# Antibody recognition of a TusA family sulfurtransferase

The target is a bacterial sulfurtransferase of the TusA family: MSAPDRPGVTRRLDTRGSYCPRPVIDTDKAMRELAAGEVLEVLADDIGVKLDLPAWCRAHRQRLLAVEEEGRLIRVLIMKVGDSP

The starting antibody Fv has a heavy chain (HC) and a light chain (LC), each numbered sequentially: VH: EVQLQQSGPVLVKPGASVKMSCKASGYSLKYQAINWVKQSRGKSLEWLGLINLLIDVITYNQKFRGKATLTVDKSSSTAYMELNSLTSEDSAVYYCARQDLLRPELYYWGQGTLVTVSA VL: DIVMTQSHKFMSTSVGDRVSITCKASQDVDDFLAWFQQKPGQSPKLLIYSASNRHTGVPDRFTGSGSGTDFTFTISSVQAEDLAVYYCQQYWYPLYTFGAGTKLELK

Modelled complex:
Amino acid sequence: MSAPDRPGVTRRLDTRGSYCPRPVIDTDKAMRELAAGEVLEVLADDIGVKLDLPAWCRAHRQRLLAVEEEGRLIRVLIMKVGDSP
Amino acid sequence: EVQLQQSGPVLVKPGASVKMSCKASGYSLKYQAINWVKQSRGKSLEWLGLINLLIDVITYNQKFRGKATLTVDKSSSTAYMELNSLTSEDSAVYYCARQDLLRPELYYWGQGTLVTVSA
Amino acid sequence: DIVMTQSHKFMSTSVGDRVSITCKASQDVDDFLAWFQQKPGQSPKLLIYSASNRHTGVPDRFTGSGSGTDFTFTISSVQAEDLAVYYCQQYWYPLYTFGAGTKLELK
């Protein structure tokens, strides 16, 4: 099932059907490919993502914009930030 | 420098609704989060919610869900907050505050809108 | 919700004194922490962003430190114009929250 497109999202990563640590590993890979200001939307249905992706954002100093739930669907929106120039 | 101009003070009766505005001038709104903050007389700042303009997400403080409605008109660079079913507890100054999502040093406040609810 | 606690509502000081105001977050907010100054009848003014960075035009006597959950705002030599209410705010993740404020008063 496809989630609605959202303005401002650069890439959507669908991890539904995966368990920890796969969604976090895939998020890490996708975020490495983004430039500052670009946004990753992660789709997940593993409840562990609600703890794991915010923790990943803290550890990697990336900006967590939103965590949304609709039934079993979890959407996590993460913005790539760089170091200060 | 970014300027945020908020609409003027209002005096309203209990049960009414009010819609206030916050117009931005200056830089692009692309990376902006527009926050709304309540401050009752002599009290602390209380965050009501924000509109994230990059991803078009509105997030509410649960305390104000159903009380406040946030919208934006991007063509006029104006954000709005509507408060419904007003009571005396809604009497406060309401600020909009704009924060850039990439550059946290770009964090600006409007002058506030005074809302007075009296019988 | 992330609760921001400023342990003192009031702090009495004298011009020239060193003052430190604390702010504790109930959860790790990394360095997504701002300090604001608010004088009567005015909107808040950003002093410190990212926990420790002074905003443009803010005097050197204002400093911020900390990360994670424990933050400190320091005025190294208080001036009369520094008498105000000081708020911390976390902006790591919505919902954003403010501390209750610390009012700096003259003895």

All structures and effects described here are computed predictions, plausible but not verified by measurement.

## The nonpolar contacts

The first mutant is HC L54R/LC W92Y. In the starting design, which serves as the reference, HC L54 rests on target V39, and LC W92 lies against target P54, R58 and L64. The pair is strongly disfavored by the calculation, which finds no reliable binding mode. A charge beside valine or a hydroxyl at LC 92 could be responsible, but their effects cannot be separated.

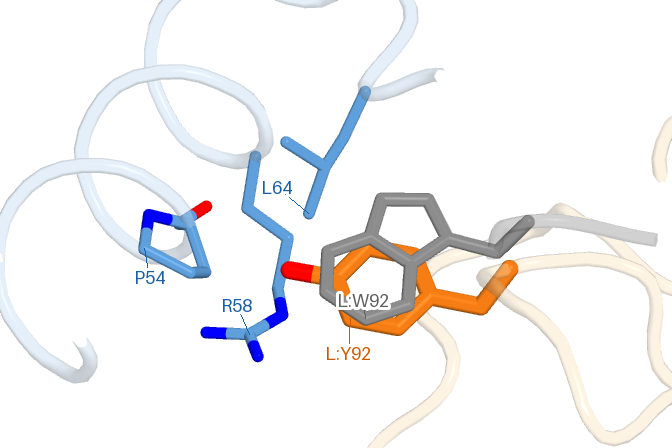
LC W92Y overlaid on the reference pose near target P54, R58 and L64, with the old side chain gray, the new one orange and target residues blue. Each close-up shows one of several predicted models, with close polar atoms joined by dashes; a bond that most other predictions lack is treated as absent in the text.

HC L102Q/LC Y93L replaces a leucine touching target G37 and M79 and a tyrosine touching target L64, A66 and V67. This mutant ranks far lower and cannot be placed with confidence. Polar glutamine may suit the methionine surface poorly, though either mutation could be at fault.

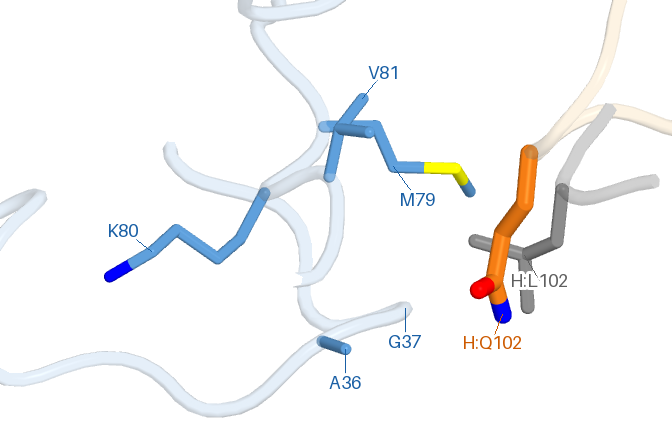
HC L102Q near target A36, G37, M79 and V81.

HC I55N alters a residue nestled among target V39, L65 and L77. It is expected to hurt, and the docking becomes uncertain. These three strand residues form a hydrophobic patch, which probably cannot repay an amide for the water it must shed.

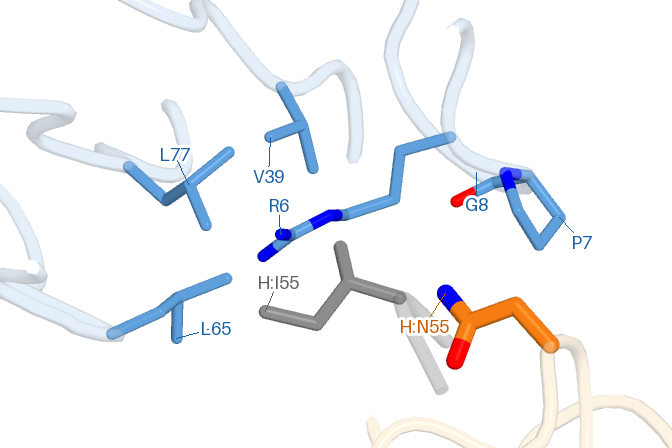
HC I55N overlaid on the reference pose near target V39, L65 and L77.

## The target helix and its adjoining loop

LC D30S removes a carboxylate that forms a salt bridge with target R61. The mutant is predicted to bind much more tightly. Serine sits against target R58 and hydrogen-bonds to its backbone, while LC D31 gains packing against target R61 and HC L102 reaches target A36. Since LC D31 already pairs with that arginine, a second acid may be worth less than a small hydrogen-bond donor. This mutant becomes the reference.

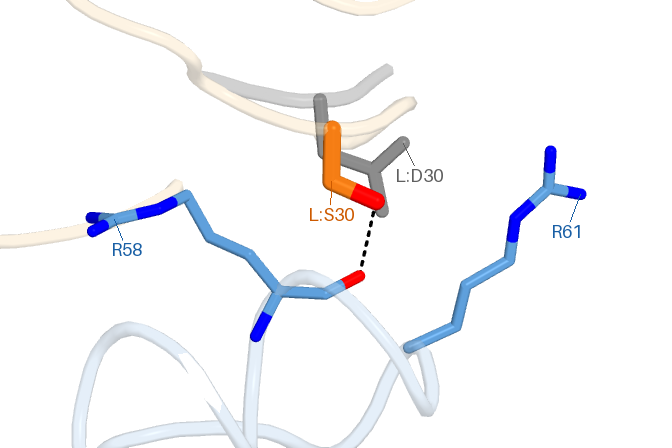
LC D30S beside target R58 and R61.

LC W92R exchanges the ring covering target P54, C57, R58 and L64 for a flexible cation. The result is a far poorer predicted binder. The arginine finds no lasting partner and the antibody docks differently, plausibly because nonpolar packing is lost and target R58 repels the new charge.

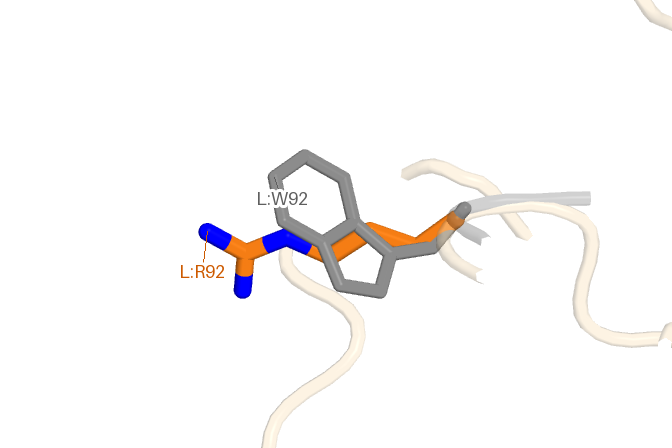
LC W92R, with the reference antibody overlaid on the new pose and no target residue near enough to show.

HC L101W/LC W92M changes the same tryptophan along with a leucine that touches target L65 and M79 and makes a backbone hydrogen bond to target R63. The calculation strongly disfavors the combination. HC W101 keeps those contacts and adds packing on target R63, but LC M92 loses target P54 and L64, and contacts shift elsewhere. Poorer coverage beside the helix is a likely cause, although bulk at HC 101 may contribute.

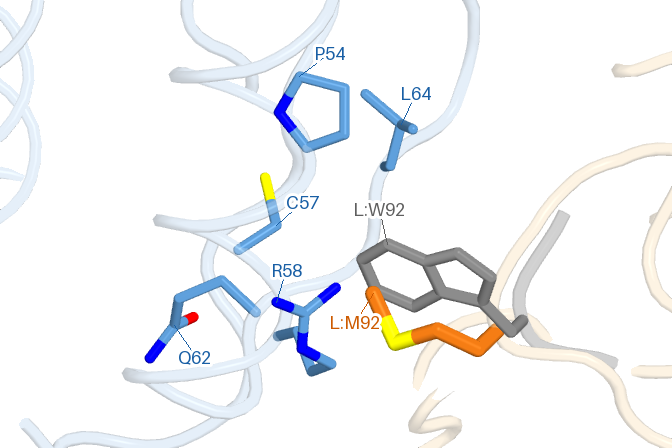
LC W92M among target P54, C57, R58 and L64.

## Around target R61 and R63

HC Q99E puts a charge on a residue that only grazes target R63. The ranking is essentially unchanged, and the mutation is not kept. Glutamate does form a salt bridge with the arginine, but the cost of desolvating both charges may cancel the gain.

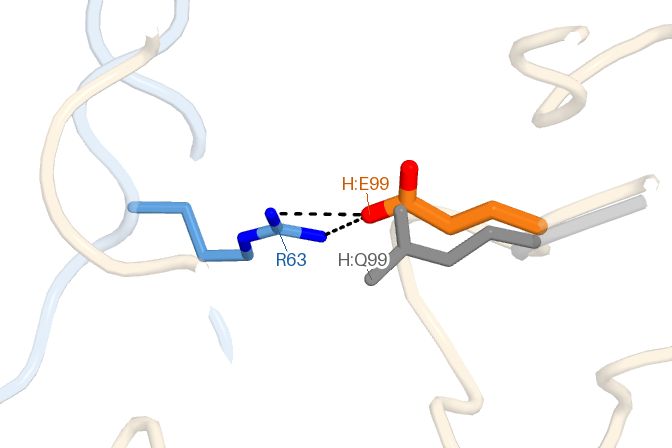
HC Q99E beside target R63.

HC L101Y enlarges the leucine lying on target L65 and M79. This mutant ranks lower. Tyrosine preserves the local contacts and also leans on target R63, yet HC L54 loses target V39. The same loss accompanies tryptophan at HC 101, suggesting that a large ring nudges the heavy chain out of position.

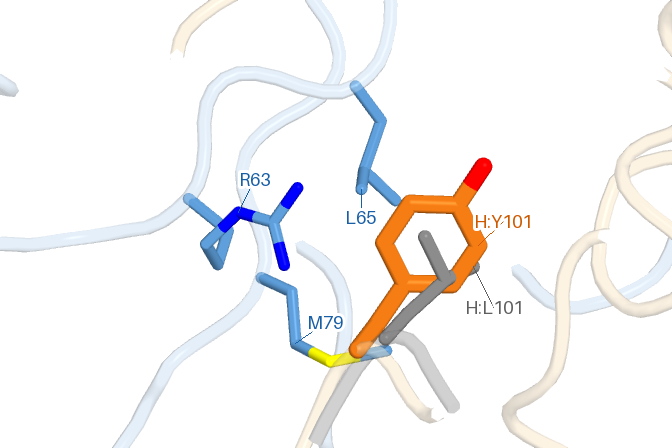
HC L101Y against target R63, L65 and M79.

LC D31N neutralizes the aspartate that lies against target R61 and forms a salt bridge with it. Binding is predicted to be much weaker. Asparagine retains the packing without the ion pair, and because the two side chains are nearly the same shape, charge is probably what matters.

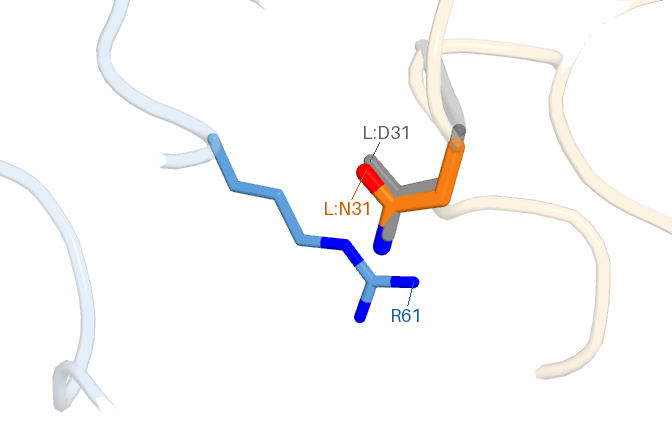
LC D31N beside target R61.

LC F32W/Y96W enlarges two rings, the first touching target R61 and R63, the second hydrogen-bonded to target R63. The mutant ranks far below the reference. LC W32 trades target R61 for V81, LC W96 makes no stable contact, and several heavy-chain contacts disappear. Either indole may disturb the fit around the arginines.

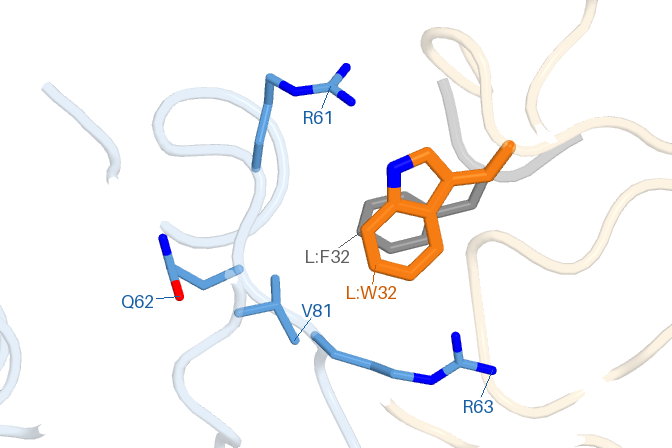
LC F32W near target R61, Q62, R63 and V81.

## The third loop of each chain and its neighbors

HC L106D/LC W92F combines a position that has no persistent target contact with the ring over target P54, C57, R58 and L64. The pair is favored by the calculation, and both mutations enter the reference. Phenylalanine keeps all four contacts, though LC Y93 loses its contact with target A66 and a hydrogen bond to the backbone of target V67. HC D106 still does not engage the target. The smaller ring may fit more easily, or the acid may complement the target's arginines from a distance; neither mutation can be credited alone.

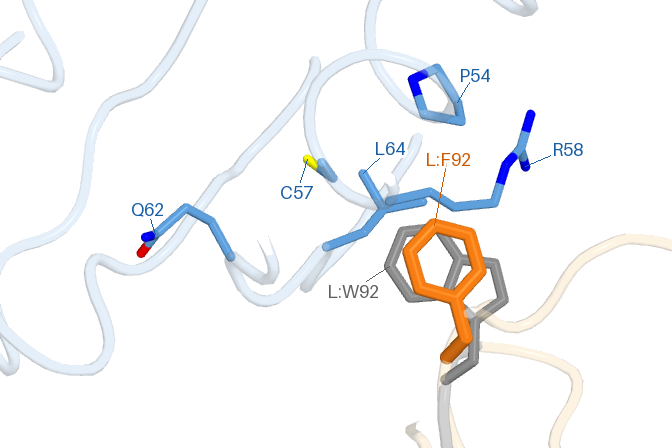
LC W92F among target P54, C57, R58 and L64.

HC Y31T/L102V shrinks two residues that share target G37 and M79, with the leucine also reaching target A36 and V81. This is a poorer predicted binder. Threonine falls out of contact, valine retains only target M79, and HC L101 loses target L65. The shorter side chains appear unable to span this surface.

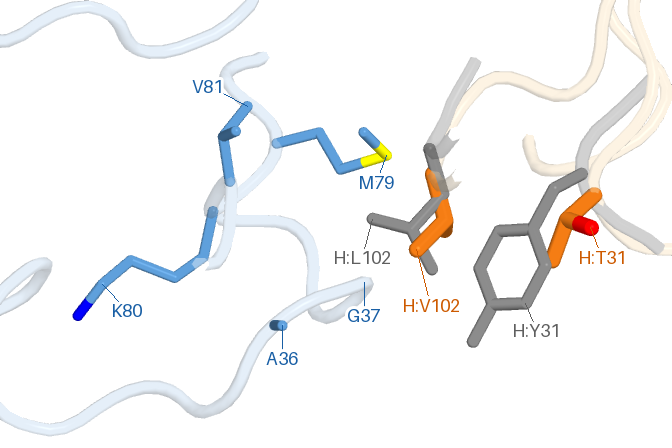
HC Y31T/L102V near target A36, G37, M79 and V81.

LC F92W/P94V restores tryptophan beside the helix and replaces a proline that touches target L64. Together the mutations are expected to hurt. Valine adds target A66, but tryptophan misses target C57 and L64, and HC Y31 loses target M79. The larger ring may seat less well, or the loop may need proline's rigidity.

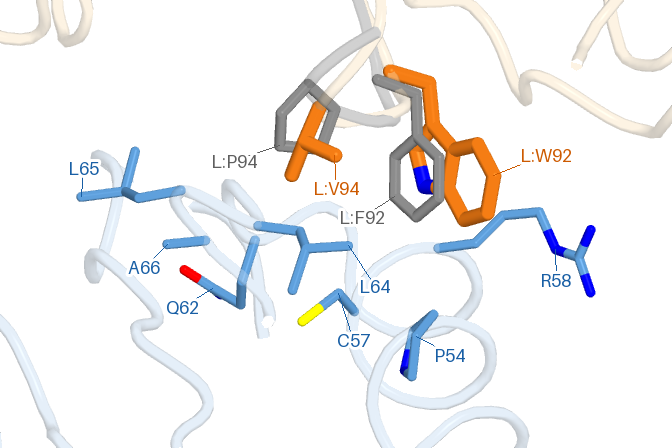
LC F92W/P94V near target P54, C57, R58, L64 and A66.

LC F92Y adds just a hydroxyl to the ring on target P54, C57, R58 and L64. The mutant is predicted to bind more weakly. Tyrosine hydrogen-bonds to target R58 and the backbone of target P54, but gives up target C57 and L64, while HC Y31 again loses target M79. Satisfying the hydroxyl seems to draw the ring away from more valuable nonpolar contacts.

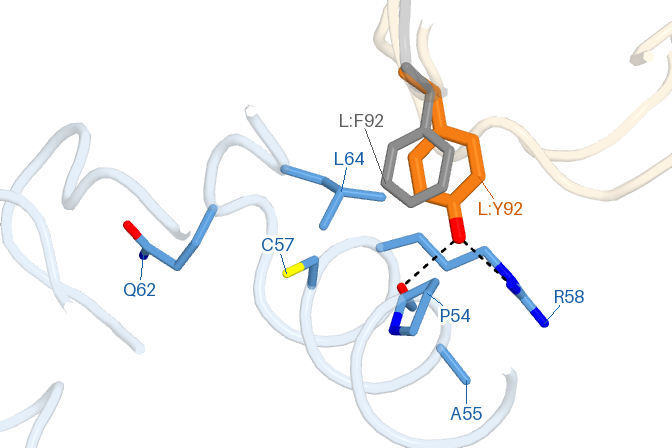
LC F92Y among target P54, C57, R58 and L64.

HC L54P/LC F92Y repeats that mutation while replacing the leucine on target V39. It too ranks lower than the reference. Proline touches target M79 instead, and tyrosine again bonds to the backbone of target P54 while leaving C57 and L64. The tyrosine could account for the decline, so proline's own effect is unclear.

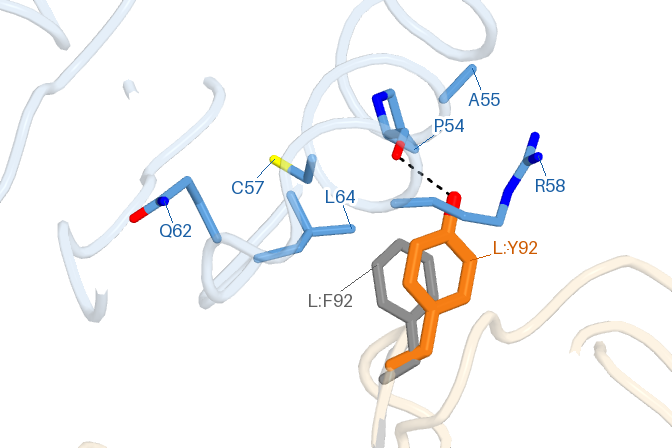
LC F92Y in the double mutant, near target P54, C57, R58 and L64.

## Between the target helix and strand

LC Y93K introduces a positive charge in place of a ring touching target P54, L64 and V67. It is strongly disfavored, and no dependable pose emerges. A cation may be unwelcome on a surface that faces several target arginines.

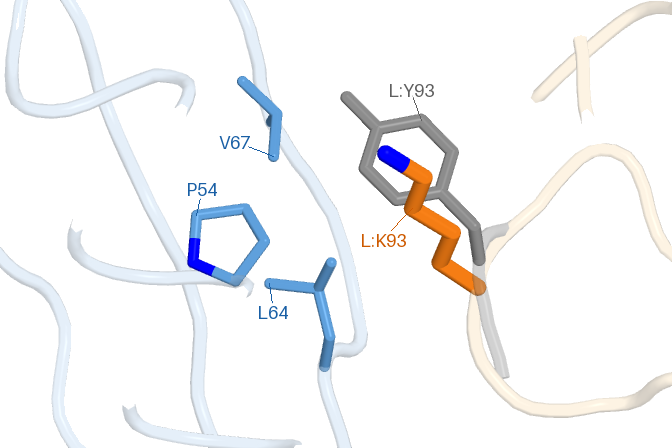
LC Y93K overlaid on the reference pose near target P54, L64 and V67.

LC Y93D introduces a negative charge in place of the same ring. This mutant is a better predicted binder and becomes the reference. The contacts do not explain why: aspartate has no steady partner, HC Y31 loses target M79, and HC L101 loses target L65. Longer-range electrostatic attraction would fit the contrast with lysine.

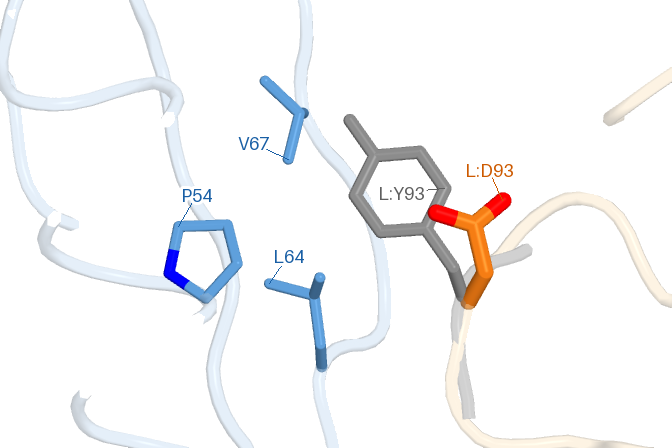
LC Y93D near target P54, L64 and V67.

## The whole interface

The best design overall carries HC L106D and LC D30S/W92F/Y93D, and ranks far higher than the starting antibody: VH: EVQLQQSGPVLVKPGASVKMSCKASGYSLKYQAINWVKQSRGKSLEWLGLINLLIDVITYNQKFRGKATLTVDKSSSTAYMELNSLTSEDSAVYYCARQDLLRPEDYYWGQGTLVTVSA VL: DIVMTQSHKFMSTSVGDRVSITCKASQDVSDFLAWFQQKPGQSPKLLIYSASNRHTGVPDRFTGSGSGTDFTFTISSVQAEDLAVYYCQQYFDPLYTFGAGTKLELK

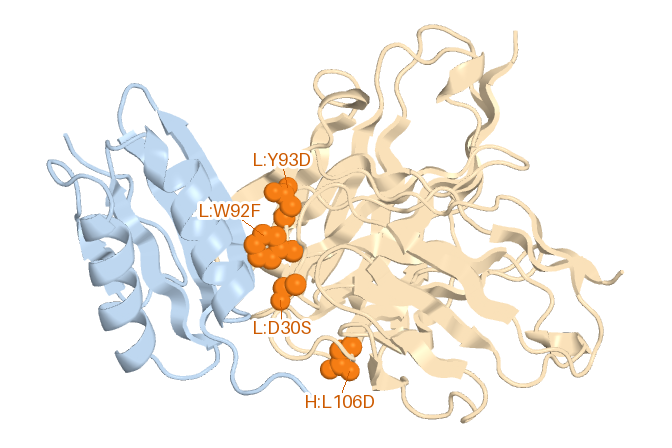
The final complex, with the target pale blue, the antibody pale orange and the side chains that differ from the start as orange spheres.

The predictions favor aliphatic heavy-chain residues over the target's hydrophobic strands: HC I55 on target V39, L65 and L77, with HC L54 alongside, and HC L101 and L102 around target M79. Beside the helix, they favor phenylalanine at LC 92, covering target P54, C57, R58 and L64, and a small hydrogen-bond donor at LC 30. They also support keeping LC F32 and Y96 around target R63, and an acid at LC 31, although its salt bridge to target R61 is not among the final model's contacts. At LC 93, an acid ranks above the original ring even without a steady contact.

The calculation disfavors a polar amide at HC 55, large rings at HC 101, shortening HC 31 and 102 together, tyrosine at LC 92, and positive charge at LC 92 or 93. On this target, an added hydrogen bond or salt bridge is not enough to improve predicted binding, particularly when it displaces nonpolar packing.